# Tuning an antibody Fv against an acyl carrier protein

The target is an acyl carrier protein from Actinomycetes: MTPQKARELAALSLEMVAPNIDTARVGWDADLREDLGLDSLDFLSFVEGLSDESGLRIEEDDYPELFTLNGCVAYLTRQA

The starting Fv has a heavy chain (HC) and a light chain (LC): VH: QVQLQQWGAGLLKPSETLSLTCGVYGESLRRYIWSWVRQPPGKRLEWIGEIFGSGSTNYHPSLKSRVTISLDMSKNQFSLNLTSVTAADTAVYFCAREGFSIDDALDPWGQGTLVTVSS VL: DIQMTQSPSFVSASVGDRVTITCRASQGIRNSLAWYQQKPGKAPKLVIYAASRLQSGVPSRFSGSGSGTEFTLTISSLQPEDFATYYCQHDYDLSSFGQGTKLEIK

This is the structural model for those sequences.
């Protein structure tokens, strides 16, 4: 997907699991677990949202890149 | 099931503003990408532009100066405004949903609205 | 801009025939290609997405193939309800459509 679509999806997916976080004000290199406080269920729901909406199968080996919004954007834009 | 229904004035004079609305039923505008496509009589489909649930837009470069796509989250509707119309803007106008998939496709579509610009 | 060229522009075929329609992109678009069926007076209907994936509810006689710049839509055994105009679309950059292929059934 384009970088613009990847950014919109990453922000949407975070909003759906953590609606109190303003993605216009959050650091996109912030760690979703350690800096933004997502627990493990929140993070798995976030990845499920990315997977469902993108149509990508996201493997557990991909998860380390997905701990930041910018990592999600890089992951989504690299996929065909 | 998700359904798109569209409405607006179908007959315009030159220089008027085309205004169409698309109502989305069965899901939230926030979740997807919402597009307008037109088809002049006997001609190919032409992509006009899109709006994200965030309010961000992309427009076809040839139409960018005249087109505005907007959301109304409270009514779960999105709209098309096209200013300064001419006979060349006579077409059937469709709204459609686009997913975030890497294989982006338009599904479903609205029923279409014929807009005729008189001479 | 990425230009989409379909061929042929017109097909006349009989029920039961195998029909192939091609779409060429002016530059590589990977698999970011969809096929639509449009009947007169109706909105387009999605048939194939991701170049080769069959949309839910579309008969299995429809198939898509290709990647990069060359793509095909195939109807393995043409039925009377398959009379329509077929469009390819890319969304690799700003979206655009091919000029269409009108399929007439004899």
């Amino acid at each position: 997907m384009t970088p613009q679509k990847a950014r919109e999806l990453a922000a949407l997916s975070l909003e759906m699991v953590a609606p109190n976080i303003d993605t216009a004000r959050v650091g996109w290199d912030a760690d979703l677990r350690e800096d933004l406080g997502l627990d493990s269920l929140d993070f798995l729901s976030f990845v499920e949202g990315l997977s469902d909406e993108s149509g990508l199968r996201i493997e557990e080996d991909d998860y380390p890149e997905l701990f930041t919004l910018n990592g999600c954007v890089a992951y989504l834009t690299r996929q065909a | 099931q998700v359904q798109l229904q569209q409405w607006g004035a179908g007959l315009l004079k030159p220089s008027e503003t085309l205004s169409l609305t698309c109502g989305v039923y069965g899901e939230s505008l926030r979740r997807y990408i919402w597009s307008w496509v037109r088809q002049p009589p006997g001609k190919r489909l032409e992509w006009i532009g899109e709006i994200f649930g965030s309010g961000s837009t992309n427009y076809h470069p040839s139409l960018k100066s005249r087109v505005t796509i907007s959301l109304d989250m409270s009514k779960n509707q999105f709209s098309l405004n096209l200013t300064s119309v001419t006979a060349a803007d006579t077409a059937v106008y469709f709204c459609a949903r686009e997913g975030f998939s890497i294989d982006d496709a338009l599904d479903p579509w609205g029923q279409g609205t014929l807009v005729t610009v008189s001479s | 801009d990425i230009q989409m060229t379909q061929s042929p522009s017109f097909v006349s075929a009989s029920v039961g025939d195998r029909v192939t329609i091609t779409c060429r992109a002016s530059q590589g678009i990977r698999n970011s290609l969809a096929w639509y069926q449009q009947k007169p007076g109706k909105a387009p209907k999605l048939v194939i997405y991701a170049a080769s994936r069959l949309q839910s509810g579309v008969p299995s006689r429809f198939s898509g193939s290709g990647s990069g710049t060359e793509f095909t839509l195939t109807i393995s055994s043409l039925q009377p309800e398959d009379f329509a105009t077929y469009y390819c679309q890319h969304d690799y950059d700003l979206s655009s459509f091919g000029q269409g292929t009108k399929l007439e059934i004899k």

The site spans helical target residues, including Gln4, Lys5, Glu8, Leu9, Leu12, Glu15, Glu53 and Ser54, and the C-terminal Gln79 and Ala80. The HC loops make most of the contacts, and target Lys5 forms salt bridges with HC Glu98, HC Asp104 and LC Asp91. Numbering is sequential along each chain, rather than by an antibody scheme.

All structures and binding effects here are inferred by computation, not observed in experiments. Each candidate is built on the current lead and compared with it.

## HC F100A

This swap is predicted to impair binding severely. HC Phe100, in CDR-H3, lies against target Lys5, Glu8 and Leu9, whereas the alanine candidate has no reliable pose. A methyl group probably cannot cover that surface.

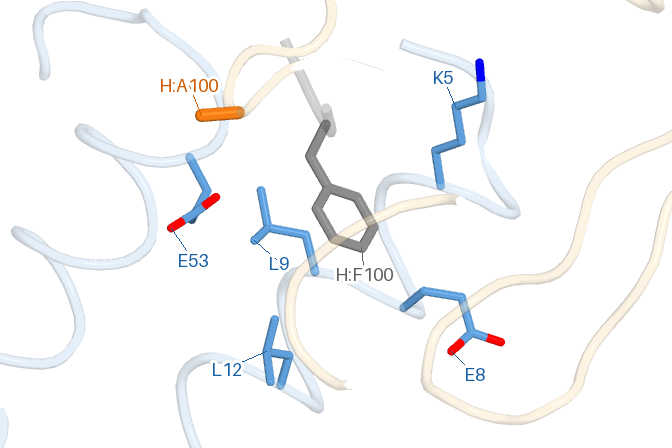
HC F100A is laid onto the earlier pose near target Lys5, Glu8 and Leu9, with the old side chain gray, the new one orange and the target blue. Each close-up shows one of several predicted models, with close polar atoms joined by dashes; the text goes by what most predictions agree on, which may be fewer bonds.

## HC F100L and LC D91N

The pair is expected to reduce affinity. Of the ring's partners, HC Leu100 keeps only target Leu9. In CDR-L3, Asn91 trades the salt bridge with target Lys5 for a hydrogen bond involving backbone. Either loss could be responsible.

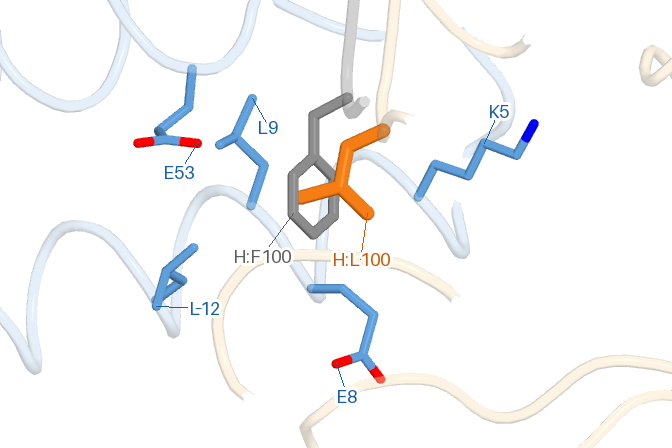
HC F100L is shown with target Lys5, Glu8, Leu9, Leu12 and Glu53.

## HC R30I and HC S54A

Together these are predicted to be strongly deleterious, and no dependable pose emerges. In the current lead, Arg30 of CDR-H1 rests on target Leu12 and pairs with Glu15, while Ser54 of CDR-H2 hydrogen-bonds to target Glu8. Neither replacement can make those polar interactions.

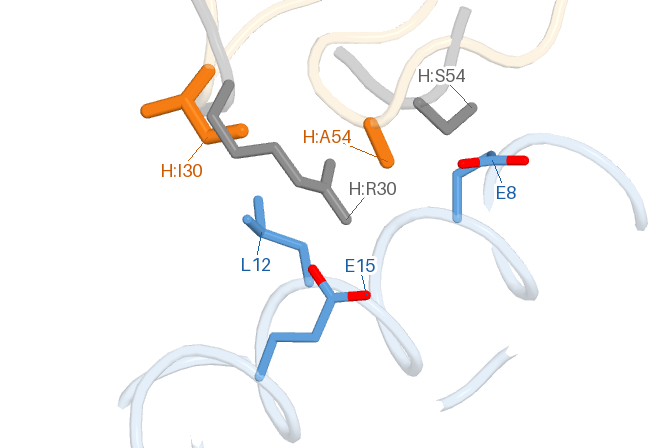
HC R30I and S54A appear beside target Glu8, Leu12 and Glu15.

## HC R30I and HC S54I

This combination is expected to reduce affinity sharply, again with no trustworthy pose. Extra hydrophobic bulk at HC 54 does not rescue the loss of the polar partners for target Glu8 and Glu15. Both candidates contain R30I, so the blame cannot be divided.

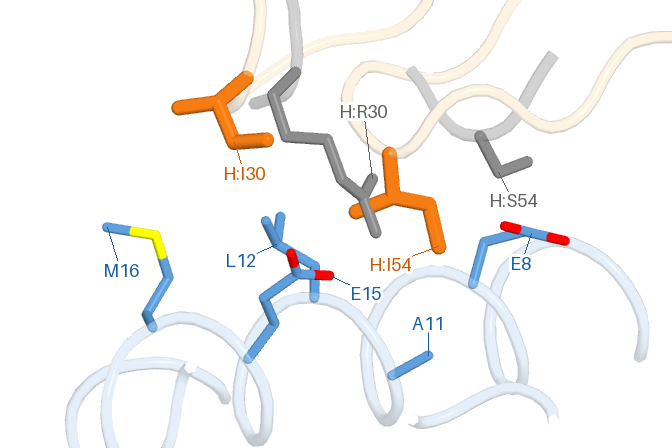
HC R30I and S54I are shown with target Glu8, Ala11, Leu12, Glu15 and Met16.

## LC R30G

The swap is predicted to be neutral. LC Arg30, in CDR-L1, only grazes target Ala80, and glycine makes no lasting contact, so little seems to be at stake. The starting design remains the current lead.

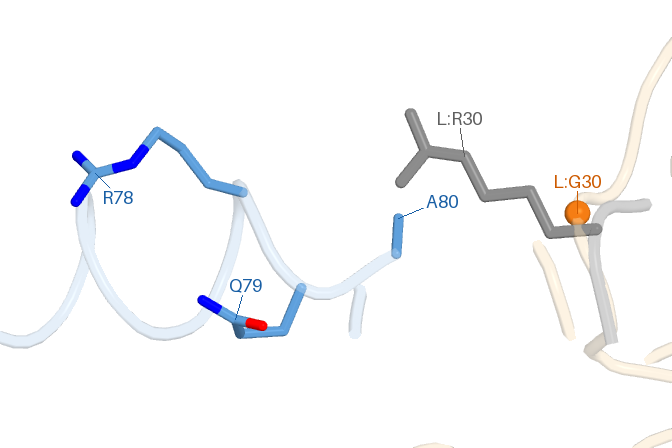
LC R30G is shown with target Arg78, Gln79 and Ala80.

## HC F100Y

Tyrosine here is predicted to improve binding, and this candidate becomes the current lead. The ring still covers target Lys5, Glu8 and Leu9, so the contacts do not explain the gain. A hydroxyl may suit the charged surroundings.

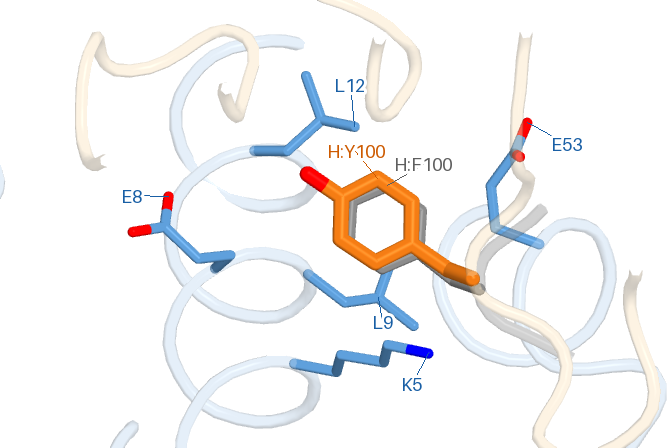
HC F100Y is shown among target Lys5, Glu8, Leu9, Leu12 and Glu53.

## HC S54H

This swap is predicted to impair binding badly. Histidine keeps serine's hydrogen bond to target Glu8 and also presses against that residue, so no lost contact accounts for the result. The position may need a side chain that is both small and polar.

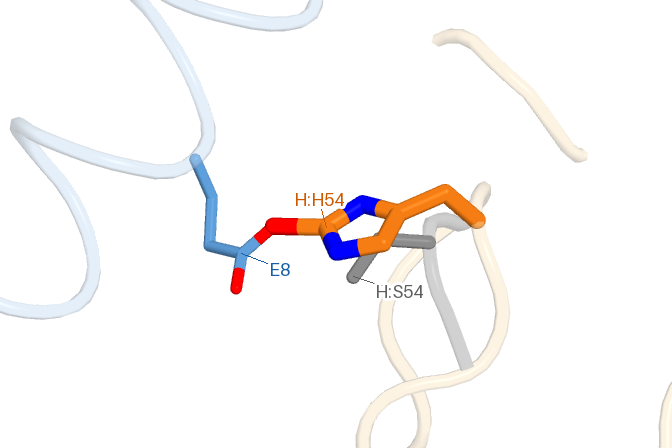
HC S54H is shown next to target Glu8.

## HC F52D and HC S101I

A steep drop in affinity is expected, and the pose becomes uncertain. Phe52 of CDR-H2 lies across target Gln4, Lys5 and Glu8, and Ser101 of CDR-H3 makes a backbone-to-backbone hydrogen bond with target Glu53. Aspartate removes the ring and could repel Glu8, while branched isoleucine might strain the loop.

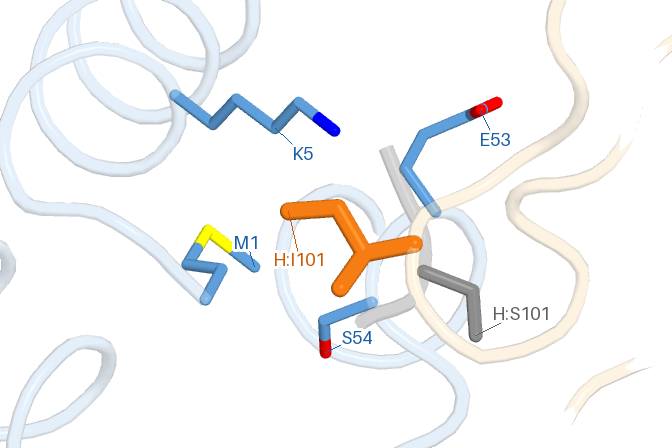
HC S101I is laid onto the earlier pose near target Met1, Lys5, Glu53 and Ser54.

## HC S101R

This swap is predicted to be neutral and is not kept. Arginine preserves the backbone bond to target Glu53, adds a hydrogen bond to the Asp52 backbone and leans on Ser54 and Gly55. Extra contacts need not bring a gain, perhaps because ordering a long side chain has a cost.

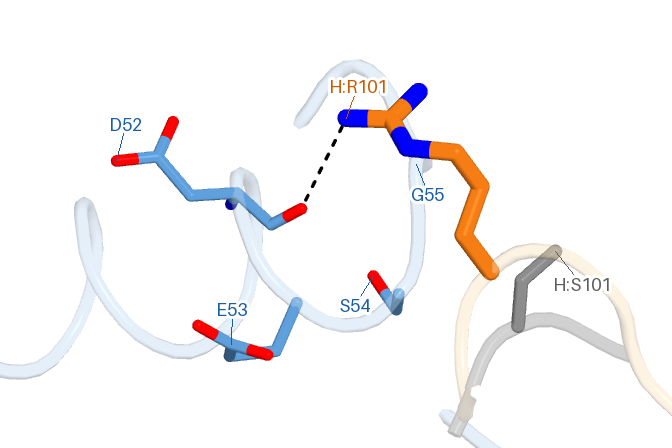
HC S101R is shown with target Asp52, Glu53, Ser54 and Gly55.

## HC N58Y and LC Y92W

The pair is predicted to be highly deleterious. In CDR-H2, Tyr58 replaces asparagine's hydrogen bond to target Gln4 with simple packing. In CDR-L3, Trp92 skims target Thr2 just as tyrosine does. HC Ser101 gains a hydrogen bond to the target Ser54 backbone, but the lost Gln4 bond or the added bulk may outweigh it.

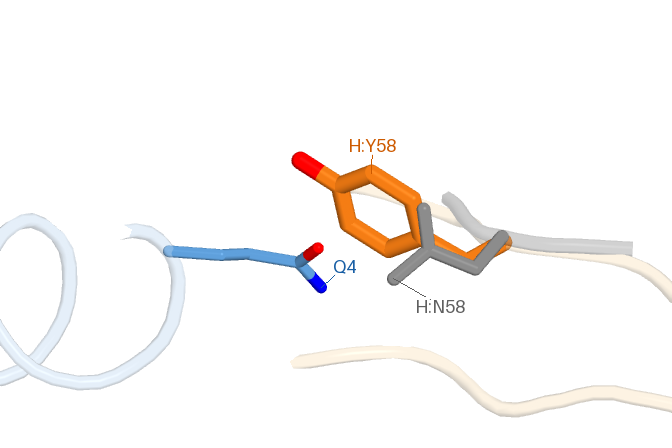
HC N58Y is shown beside target Gln4.

## HC S101R and LC Y92H

These swaps are expected to enhance affinity, and both enter the current lead. HC Arg101 keeps the backbone bond to target Glu53, LC His92 still only brushes Thr2, and HC Ile102 now reaches Gln79. Since S101R alone is predicted to be neutral, the benefit probably comes from histidine or the combination, though its own contact does not show why.

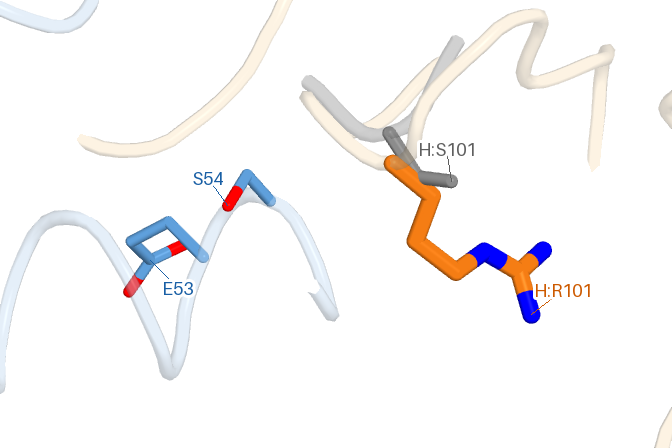
HC S101R is shown with target Glu53 and Ser54.

## HC Y100L

Leucine is predicted to impair binding severely. In the current lead, the tyrosine touches target Lys5, Glu8, Leu9 and Glu53. Leucine gives up both glutamates, and HC Ser56 loses its hydrogen bond to Glu8. New hydrogen bonds from HC Gly99 and Arg101 to target Lys5, and from Arg101 to the Asp52 backbone, do not compensate. Position 100 appears to need a broad aromatic ring.

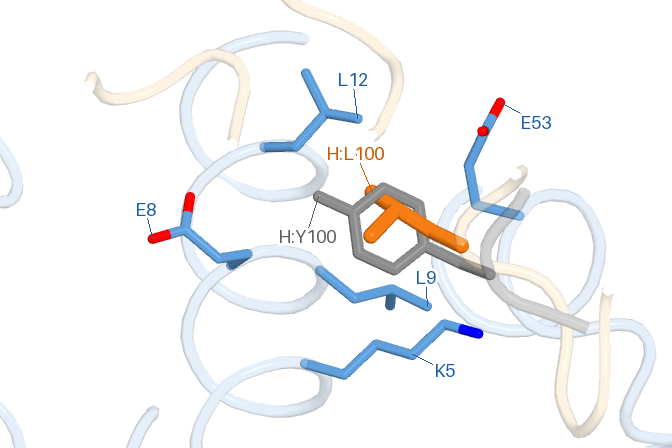
HC Y100L is shown among target Lys5, Glu8, Leu9, Leu12 and Glu53.

## HC R31Y and HC R101N

This candidate is expected to reduce affinity greatly. Arg31 of CDR-H1 forms a salt bridge with target Glu53, whereas tyrosine contacts Leu12 and Met16 instead. HC Asn101 retains the backbone bond to Glu53 and touches target Ser54, and LC Arg30 gains a hydrogen bond to the Ala80 backbone. The missing salt bridge is a plausible cause, but it is not tested alone.

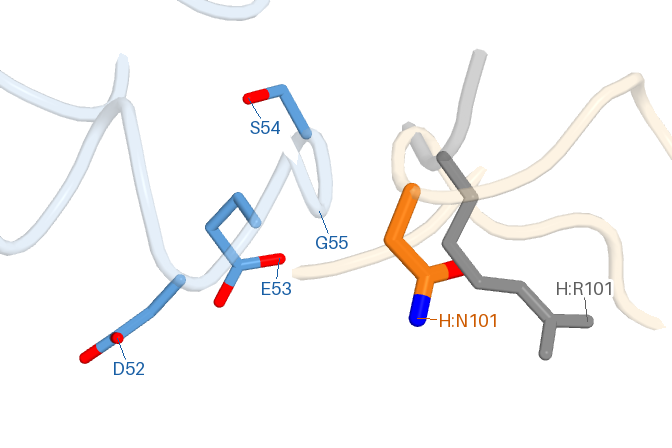
HC R101N is shown with target Asp52, Glu53, Ser54 and Gly55.

## HC I33R and LC R30A

These are predicted to be very deleterious, leaving no credible pose. Ile33 of CDR-H1 sits against target Lys5, so arginine would bring like charges together. LC Arg30 scarcely meets target Ala80, and glycine is tolerated there in an earlier candidate, making I33R the likelier cause.

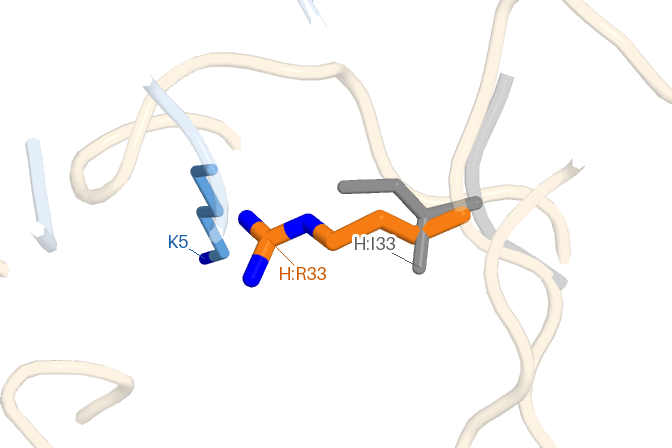
HC I33R is laid onto the earlier pose beside target Lys5.

## HC E98K

The charge reversal is predicted to impair binding drastically. Glu98 of CDR-H3 forms a salt bridge with target Lys5, and with lysine the complex has no convincing pose. Attraction presumably turns into repulsion.

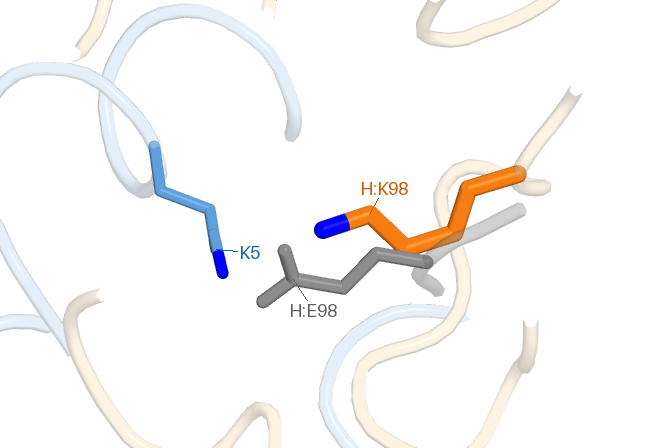
HC E98K is shown near target Lys5.

## HC R30Q and HC E98M

Reduced affinity is expected for this pair. HC Gln30 stays on target Leu12 but loses the salt bridge to Glu15, and HC Met98 makes only a glancing contact with Lys5. CDR-H3 contacts also shift: Arg101 gains target Gly55, while Tyr100 loses Glu53 and Ile102 loses Gln79. The penalty is milder than for E98K, consistent with removing a charge costing less than reversing it.

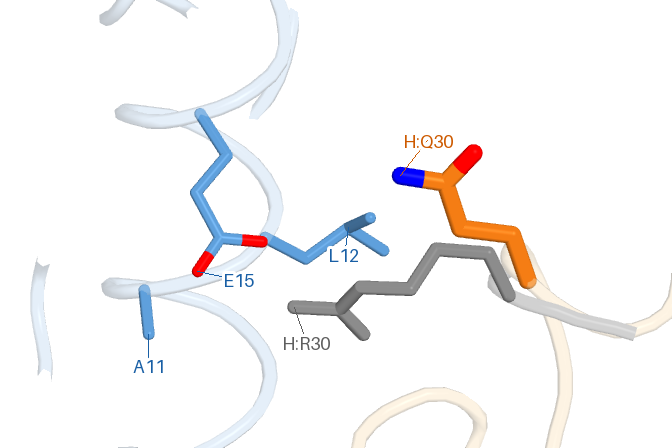
HC R30Q is shown with target Ala11, Leu12 and Glu15.

## HC F52H

This swap is predicted to be strongly deleterious. Histidine keeps target Lys5 and Glu8 but loses phenylalanine's contact with Gln4, and HC Tyr100 loses Glu53. The smaller, more polar ring probably covers the helix less well.

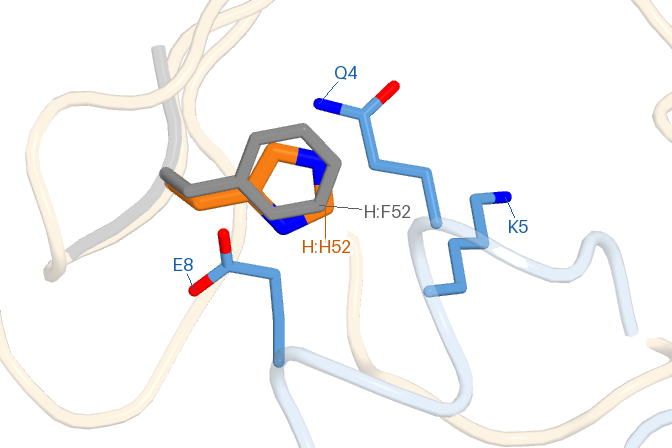
HC F52H is shown against target Gln4, Lys5 and Glu8.

## HC F52Y and HC D103Y

The pair is predicted to improve binding and becomes the current lead. HC Tyr52 preserves the ring contacts with target Gln4, Lys5 and Glu8. In CDR-H3, Tyr103 settles against target Ala80, which aspartate hardly reaches. Better packing there may help, but neither swap is tested separately.

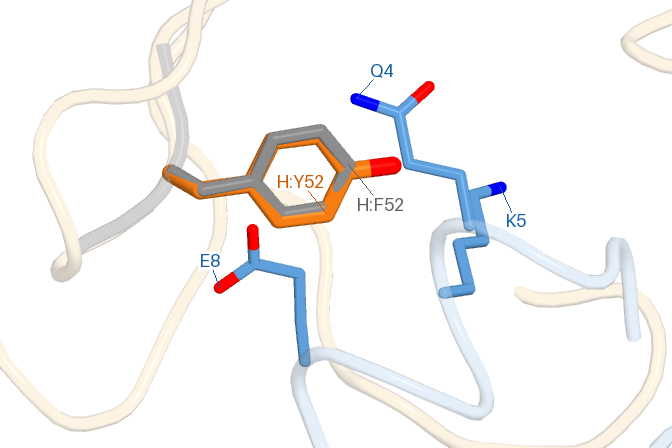
HC F52Y is shown against target Gln4, Lys5 and Glu8.

## What this target wants from a binder

The best design carries HC F52Y, F100Y, S101R and D103Y, plus LC Y92H: VH: QVQLQQWGAGLLKPSETLSLTCGVYGESLRRYIWSWVRQPPGKRLEWIGEIYGSGSTNYHPSLKSRVTISLDMSKNQFSLNLTSVTAADTAVYFCAREGYRIYDALDPWGQGTLVTVSS VL: DIQMTQSPSFVSASVGDRVTITCRASQGIRNSLAWYQQKPGKAPKLVIYAASRLQSGVPSRFSGSGSGTEFTLTISSLQPEDFATYYCQHDHDLSSFGQGTKLEIK

It is predicted to improve binding greatly over the start, with a confidently modelled interface.

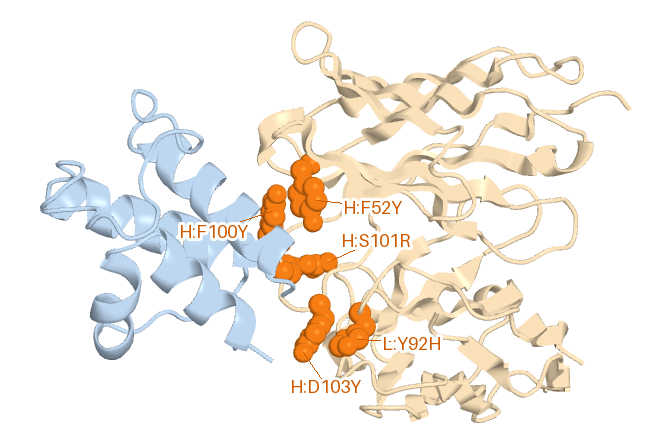
The final complex has the target in pale blue, the binder in pale orange and the changed side chains as orange spheres.

The predictions favor surrounding target Lys5 with acidic groups at HC 98 and LC 91, a hydrophobic side chain at HC 33, and large aromatic rings at HC 52 and 100. Tyrosine does best among the residues tried at 100, and phenylalanine or tyrosine suits 52.

Around that core, they favor small hydrogen-bonding residues: HC Ser54 and Ser56 for target Glu8, and HC Asn58 for Gln4. HC Arg30 and Arg31 complement target Glu15 and Glu53, although the evidence for these arginines and Asn58 comes from paired swaps. HC 101 binds Glu53 through its backbone and accepts serine or arginine, while HC Ile102 and Tyr103 cover the target's C-terminal end.

The changes to avoid, by these predictions, are positive charge at HC 33 or 98, smaller side chains at HC 52 or 100, bulk at HC 54, and trading salt bridges or hydrogen bonds for packing alone.